Designing a nanobody against a nucleotidyltransferase domain protein

The target is a nucleotidyltransferase domain-containing protein from the DPANN group: MVQKRSKINVRDLEIIGVLIERKLHVRAIAQELKTSHTGVLRRIKKLVEANILDFSQKGRNNQYFLKKTAEAQAFVMMAELYKLVKTLQKYHLLRGIVEKIKQDNRIKLAVLFGSFANGTAGKNSDIDIFIETSNKNLRKELSFLDSKLSIKIGKYDQKSQLFKEIEKKHVIIKGVEEYLEKTEFFEKIA

The starting nanobody, numbered sequentially along the chain: QVQLQESGGGLVQAGGSLRLSCAVSGITSSSYTAYWYRQAPGKQRELVAIIWNDGKIGYADSAKGRFTISRDNTKNTVYLQMDNLKPEDTAVYYCNARDGKPEYWGQGTQVTVSS

Co-folded model of the target and the binder:
């Protein structure tokens, strides 16, 4: 007898995305995703069964959160990559820039932040990208791609105001695994 | 073996024009980004112009409106047309190609602009 298996869908990646560094009950998740409570609960149940989510009881409600399992870490990587897909669908002007960054082997970590990462970019918005490098010539070369590019370079530093802003809302262009390591998503499974 | 050879430099009066050529061998024309750099005596080398492998082009502010980078894929040759030359354009001009991580340099060609 073949046991029924969970299938991955886009809703799962959306749920994972809202639970990054957060614990939320089903209603809050459904509200953030602007979707039905029942649909979210169905997907959450499958994600718990798949060793990706867990919950703790707080009062009358279960609060759901990401487990620190291999499965959960893989789903977080997928959710971060899905954010890039959604951003490129919304802002077509970014496609060429992202392609050049991904093709450049000097770049190991690149993160979009600011209004394009927030989904609030207007006609005259700067395109804010952090690239982890000390190479000032690389920054200058990349700025030639588009006059709206504002490229910040340096080492990733969780304590700086820039990286606190990036942590709040970002879209990873390149180096998802490295980013998650720097923010401790790849902590050991307990 | 990848080789880059610049030519077309020389002595020119201010306001004049020169066309630099960079003949490239050992890599396919559509696989590399090409650059023109220049270095004046006692100064740091500076980027002048870029042409990416898909044909997108960029210029430094000092070159904008006066210099034109182009590529002939059938000859695997990169050009820099320099118009309205000024004495401050005097430098050795270098062609550079990057195919992902590896990069290759020419030996340079001297451009001297007299007043």
């Amino acid at each position: 007898m073949v046991q029924k298996r969970s299938k991955i869908n886009v809703r799962d990646l959306e749920i994972i995305g809202v639970l990054i560094e957060r614990k939320l009950h089903v209603r809050a998740i459904a509200q953030e995703l602007k979707t039905s409570h029942t649909g979210v609960l169905r997907r959450i149940k499958k994600l718990v069964e798949a060793n990706i989510l867990d919950f703790s009881q707080k009062g009358r409600n279960n609060q759901y959160f990401l487990k620190k399992t291999a499965e959960a870490q893989a789903f977080v990587m997928m959710a971060e990559l899905y954010k890039l897909v959604k951003t490129l669908q919304k802002y077509h002007l970014l496609r060429g820039i992202v392609e050049k960054i991904k093709q450049d082997n000097r770049i190991k970590l690149a993160v979009l932040f600011g209004s394009f990462a927030n989904g609030t970019a207007g006609k005259n918005s700067d395109i804010d990208i952090f690239i982890e490098t000390s190479n000032k010539n690389l920054r200058k070369e990349l700025s030639f791609l588009d006059s709206k590019l504002s490229i910040k370079i340096g080492k990733y530093d969780q304590k700086s105001q820039l990286f606190k802003e990036i942590e709040k809302k970002h879209v990873i262009i390149k180096g998802v695994e490295e980013y998650l390591e720097k923010t401790e998503f790849f902590e050991k499974i307990a | 073996q990848v080789q880059l050879q610049e030519s077309g430099g020389g002595l020119v009066q201010a306001g004049g024009s020169l066309r630099l050529s960079c003949a490239v061998s050992g890599i396919t024309s559509s696989s590399y980004t090409a650059y023109w750099y220049r270095q004046a005596p006692g100064k740091q080398r500076e980027l002048v112009a870029i042409i990416w492998n898909d044909g997108k082009i960029g210029y430094a502010d000092s070159a904008k409106g006066r210099f034109t980078i182009s590529r002939d894929n059938t000859k695997n040759t990169v050009y820099l047309q320099m118009d309205n030359l000024k004495p401050e354009d005097t430098a050795v001009y270098y062609c550079n190609a990057r195919d992902g991580k590896p990069e290759y340099w020419g030996q340079g060609t001297q451009v001297t602009v007299s007043s």

All structures and binding outcomes here are computer predictions, not measurements.

Round 1 makes three changes to the starting binder, our first reference: I50L, K56R and G100A. In CDR2, I50 rests against target E141 and F144, and K56 against L145; in CDR3, G100 grazes target N105. The variant scores below the reference. It has no reliable placement on the target, and the blame cannot be divided.

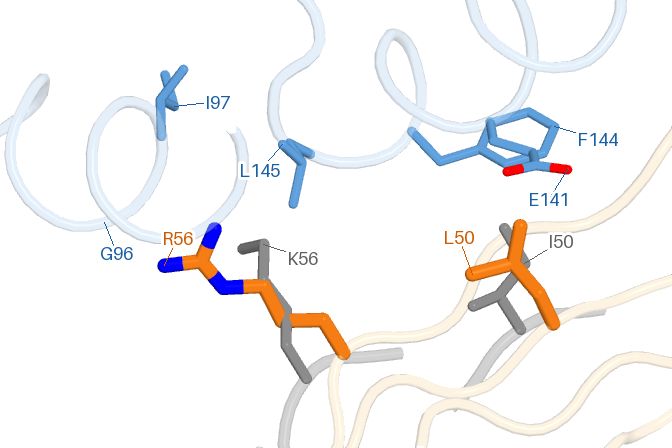
I50L and K56R near target E141, F144 and L145, with old side chains gray, new ones orange and target residues blue. Throughout, dashed lines are the polar contacts of just the one model drawn; some don't hold up in repeat predictions, and the text doesn't count them.

Round 2 pairs Y59F with G100D. Y59 in CDR2 brushes target F144, as G100 does N105. The pair is predicted to boost binding and enters the reference. F59 remains a marginal contact, while D100 lies against N105 and hydrogen-bonds to it. A carboxylate suits that amide, making D100 the likelier contributor, though neither change is tested alone.

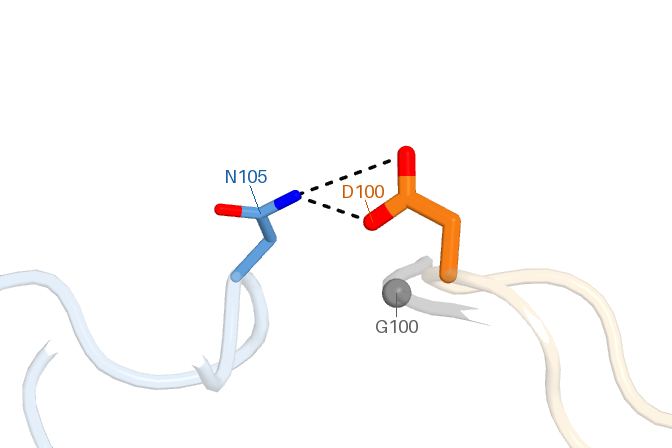
G100D beside target N105.

Round 3 tries I50R, replacing the isoleucine against target E141 and F144. It scores far below the reference, with no dependable pose. Arginine might pair with a glutamate, but this spot probably needs a compact nonpolar group against the phenylalanine ring.

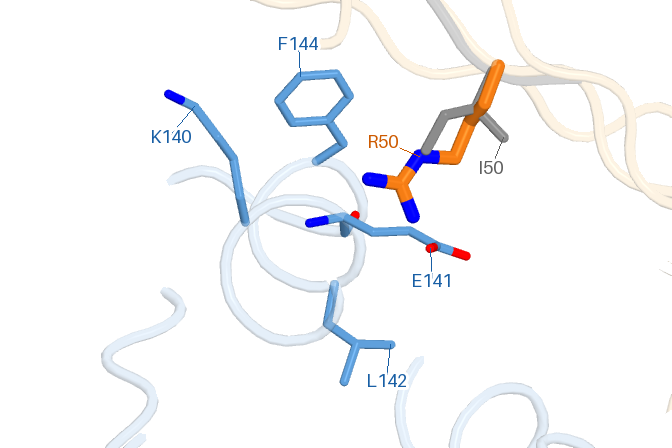
I50R overlaid on the reference pose, near target E141 and F144.

Round 4 combines G58A, R98L and D100G. G58 in CDR2 skims target F144, R98 in CDR3 leans on the like-charged R106, and D100 bonds to N105. Together they are predicted to diminish binding sharply, leaving the placement uncertain. Any relief of charge repulsion may be outweighed by losing the aspartate or enlarging residue 58.

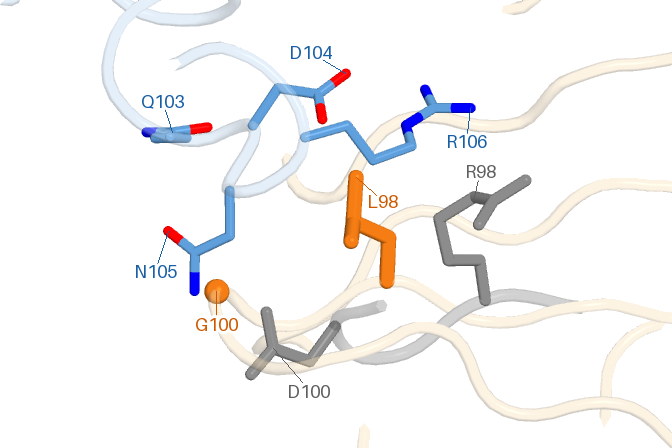
R98L and D100G near target D104, N105 and R106.

Round 5 applies G58Q alone, at the glycine skimming target F144. The result scores well below the reference and lacks a convincing pose. A light contact need not mean spare room: glycine may let the binder's backbone approach the target helix closely.

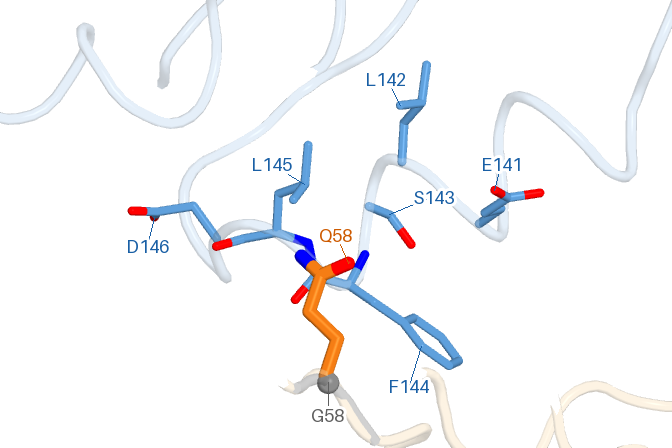
G58Q overlaid on the reference pose, near target F144 and L145.

Round 6 brings I50N, F59L and K101S. I50 meets target E141 and F144, F59 grazes F144, and K101 in CDR3 touches N105 near the like-charged K108. Predicted binding is greatly diminished, and no clear pose emerges. A polar amide replacing isoleucine beside F144 is one plausible cause.

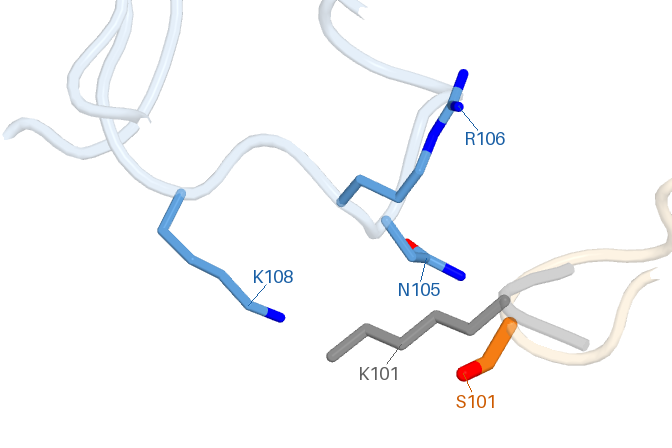
K101S overlaid on the reference pose, near target N105, R106 and K108.

In round 7, F59W enlarges the ring that brushes target F144. This scores far below the reference, without a trustworthy pose. So faint a contact does not explain the drop; perhaps tryptophan disturbs the binder's neighboring residues.

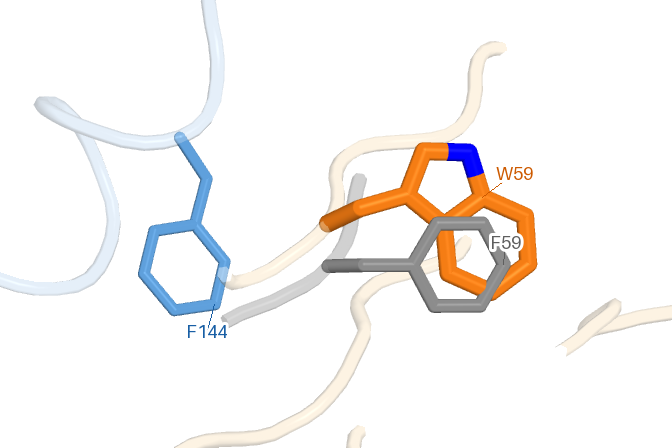
F59W near target F144.

Round 8 joins Y35E, I50Y and F59Y. Y35 in CDR1 touches and hydrogen-bonds to target E141, I50 contacts E141 and F144, and F59 grazes F144. The set is predicted to diminish binding heavily, with the placement unresolved. Glutamate at 35 would face another negative charge, and tyrosine may crowd position 50.

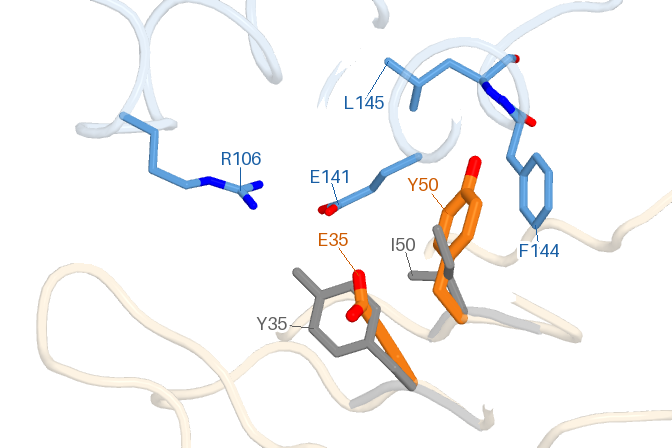
I50Y and Y35E overlaid on the reference pose, near target E141 and F144.

Round 9 tests W52E with F59R. W52 in CDR2 lies across target K100 and L145, while F59 sits at the edge of F144. The variant scores far below the reference and finds no secure pose. Glutamate could attract the lysine but cannot replace a broad ring over leucine, though R59 may also contribute.

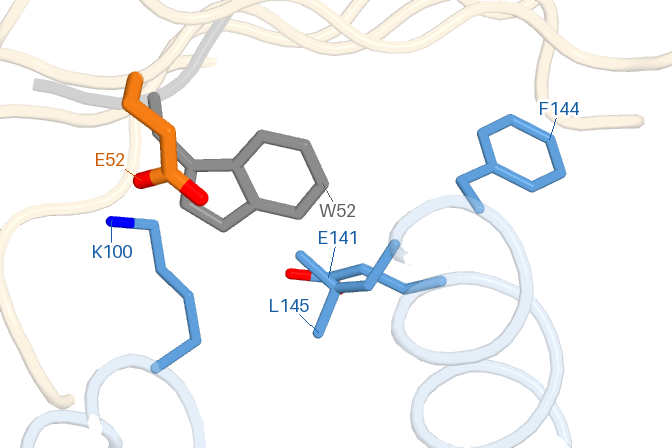
W52E overlaid on the reference pose, near target K100, E141 and L145.

Round 10 makes K101L, at the lysine touching target N105 near K108. It is predicted to boost binding and is carried forward. L101 contacts both N105 and R106, and the binder's W52 now touches and hydrogen-bonds to target E141. Leucine probably helps by removing a positive charge from a positive neighborhood while adding nonpolar contact.

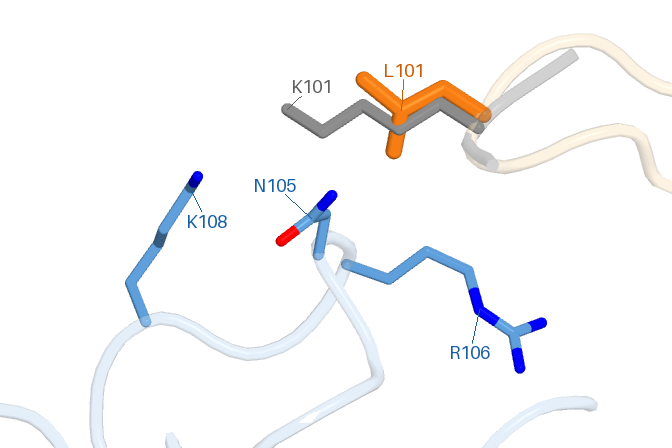
K101L near target N105, R106 and K108.

Round 11 introduces Y35W, I50W and G58D, where Y35 bonds to target E141, I50 meets E141 and F144, and G58 skims F144. The trio scores far below the reference, and its position on the target is unclear. All three residues grow, so crowding is a reasonable guess.

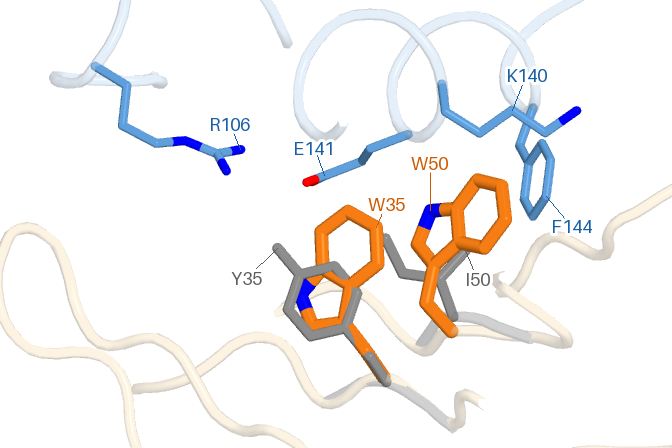
I50W and Y35W overlaid on the reference pose, near target E141 and F144.

Round 12 couples D54E with D100N. D54 in CDR2 forms a salt bridge with target K100, and the binder's D100 bonds to target N105. Predicted binding diminishes. E54 keeps the bridge, and N100 hydrogen-bonds to the backbone of target Q103 and N105, but W52 loses its bond to E141. That loss, or the missing negative charge near target R106, may be responsible.

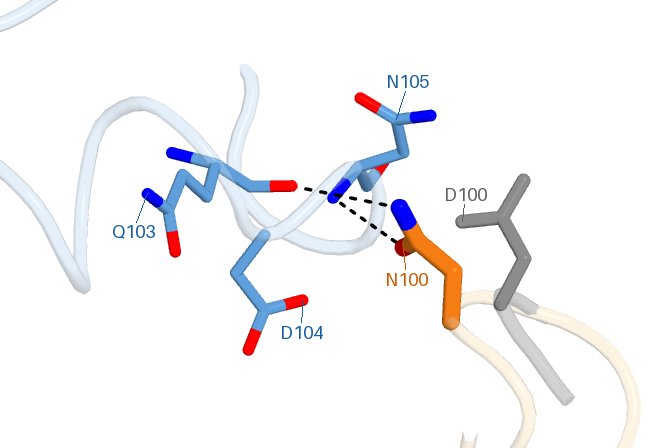
D100N near target Q103, D104 and N105.

Round 13 makes S31N and D100G. S31 in CDR1 has no consistent target contact, whereas D100 bonds to N105. This pair scores well below the reference, with no settled pose. Suspicion falls on removing the aspartate, as in round 4, although that change is never isolated.

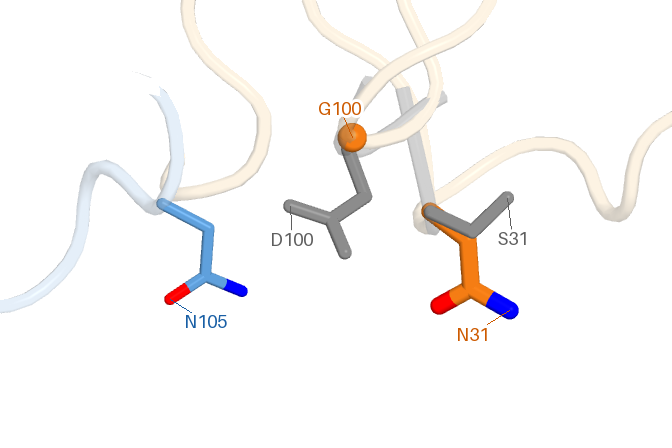
D100G and S31N overlaid on the reference pose, with target N105.

Round 14 groups T33P, D54E and G58N. T33 in CDR1 brushes target E141, D54 pairs with K100, and G58 skims F144. The combination is predicted to diminish binding steeply and yields no reliable pose. E54 kept its bridge in round 12, which points toward proline straining the backbone or asparagine crowding position 58.

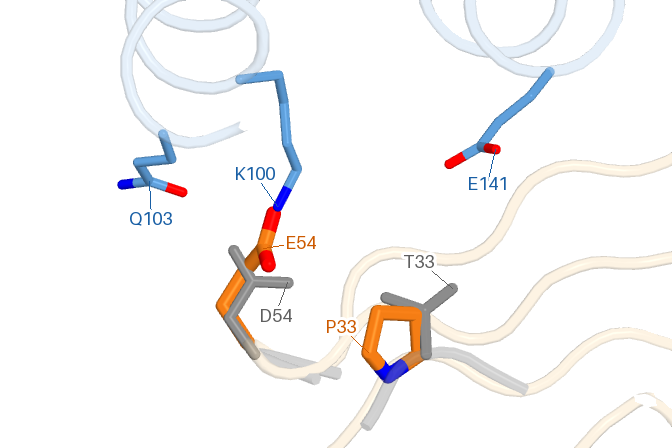
D54E and T33P overlaid on the reference pose, near target K100 and E141.

Round 15 tries T33K and Y35W, replacing a light contact and a hydrogen bond to target E141. The design scores far below the reference, its placement uncertain. Tryptophan may be unable to reproduce the tyrosine's bond, and lysine may be repelled by target R106.

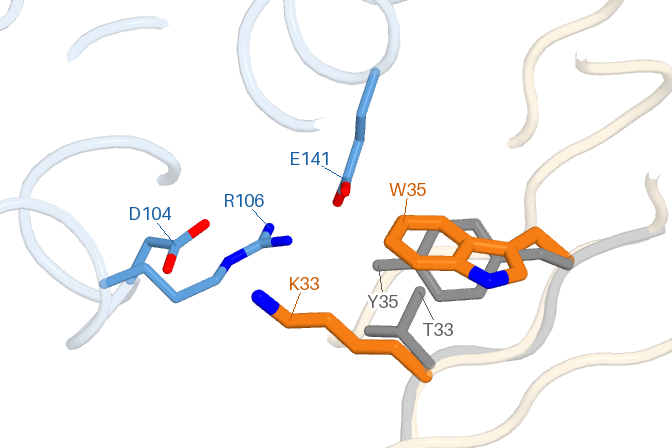
Y35W and T33K overlaid on the reference pose, near target D104, R106 and E141.

Round 16 combines S31N, N53K and K56T. Neither S31 nor N53 in CDR2 contacts the target consistently, and K56 rests on target L145. The variant scores above the reference and replaces it. N31 and K53 still make no lasting contact, but T56 touches and hydrogen-bonds to target K100, and framework residue A60 now meets F144. A hydroxyl plausibly suits the target lysine better than another positive charge, though T56 is not tested alone.

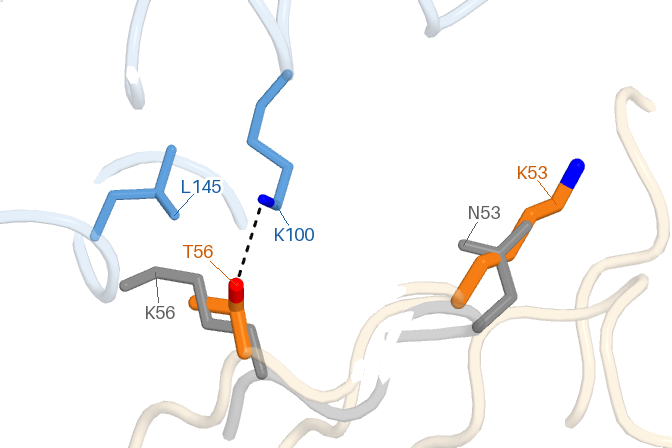
K56T and N53K, with target K100 and L145.

Round 17 makes I50D, at the isoleucine against target E141 and F144. It is predicted to diminish binding greatly. The binder moves to a different pose, where D50 hydrogen-bonds to target T35 and S36. At the original site, a carboxylate would probably repel E141 and cover F144 poorly.

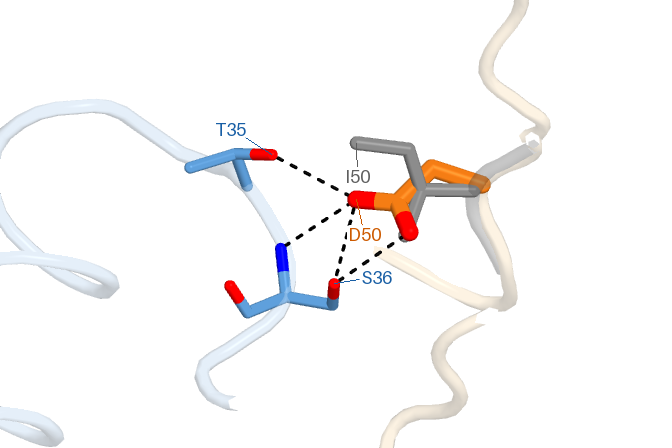
I50D near target T35 and S36, with the reference binder overlaid on the new pose.

The best design comes from round 16 and carries S31N, N53K, K56T, Y59F, G100D and K101L. It scores far above the start, with moderate confidence in its predicted interface.

Its sequence is: QVQLQESGGGLVQAGGSLRLSCAVSGITSSNYTAYWYRQAPGKQRELVAIIWKDGTIGFADSAKGRFTISRDNTKNTVYLQMDNLKPEDTAVYYCNARDDLPEYWGQGTQVTVSS

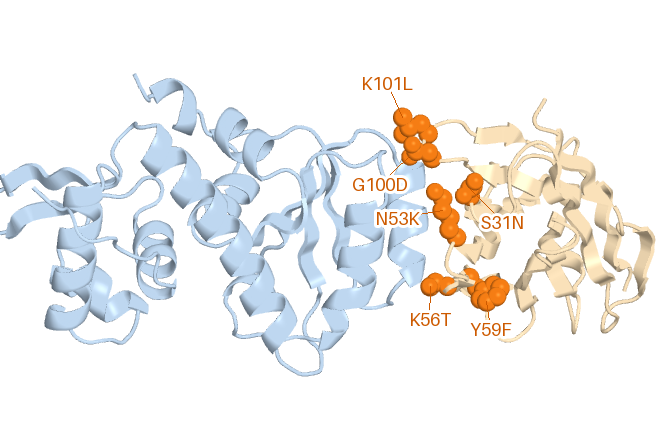
The final complex, target pale blue and binder pale orange, with side chains that differ from the start as orange spheres.

The predictions favor nonpolar cover for the target's helical patch at E141, F144 and L145, supplied by the binder's L47, I50, W52 and A60. Y35 and W52 also hydrogen-bond to E141. Target K100 is served by an acid at binder position 54 and a small hydroxyl at 56.

Along the target loop from D104 to R106, they favor aspartate at binder position 100 and uncharged leucine at 101. R98, though close to target R106, forms salt bridges with D104 and E141 in the final model.

The predictions argue against either charge at 50, glutamine at 58, tryptophan at 59 and lysine at 101. With less certainty, since these changes come in combinations, they discourage any other substitution tried at 50 or 58, replacing Y35 or W52, and giving up D100.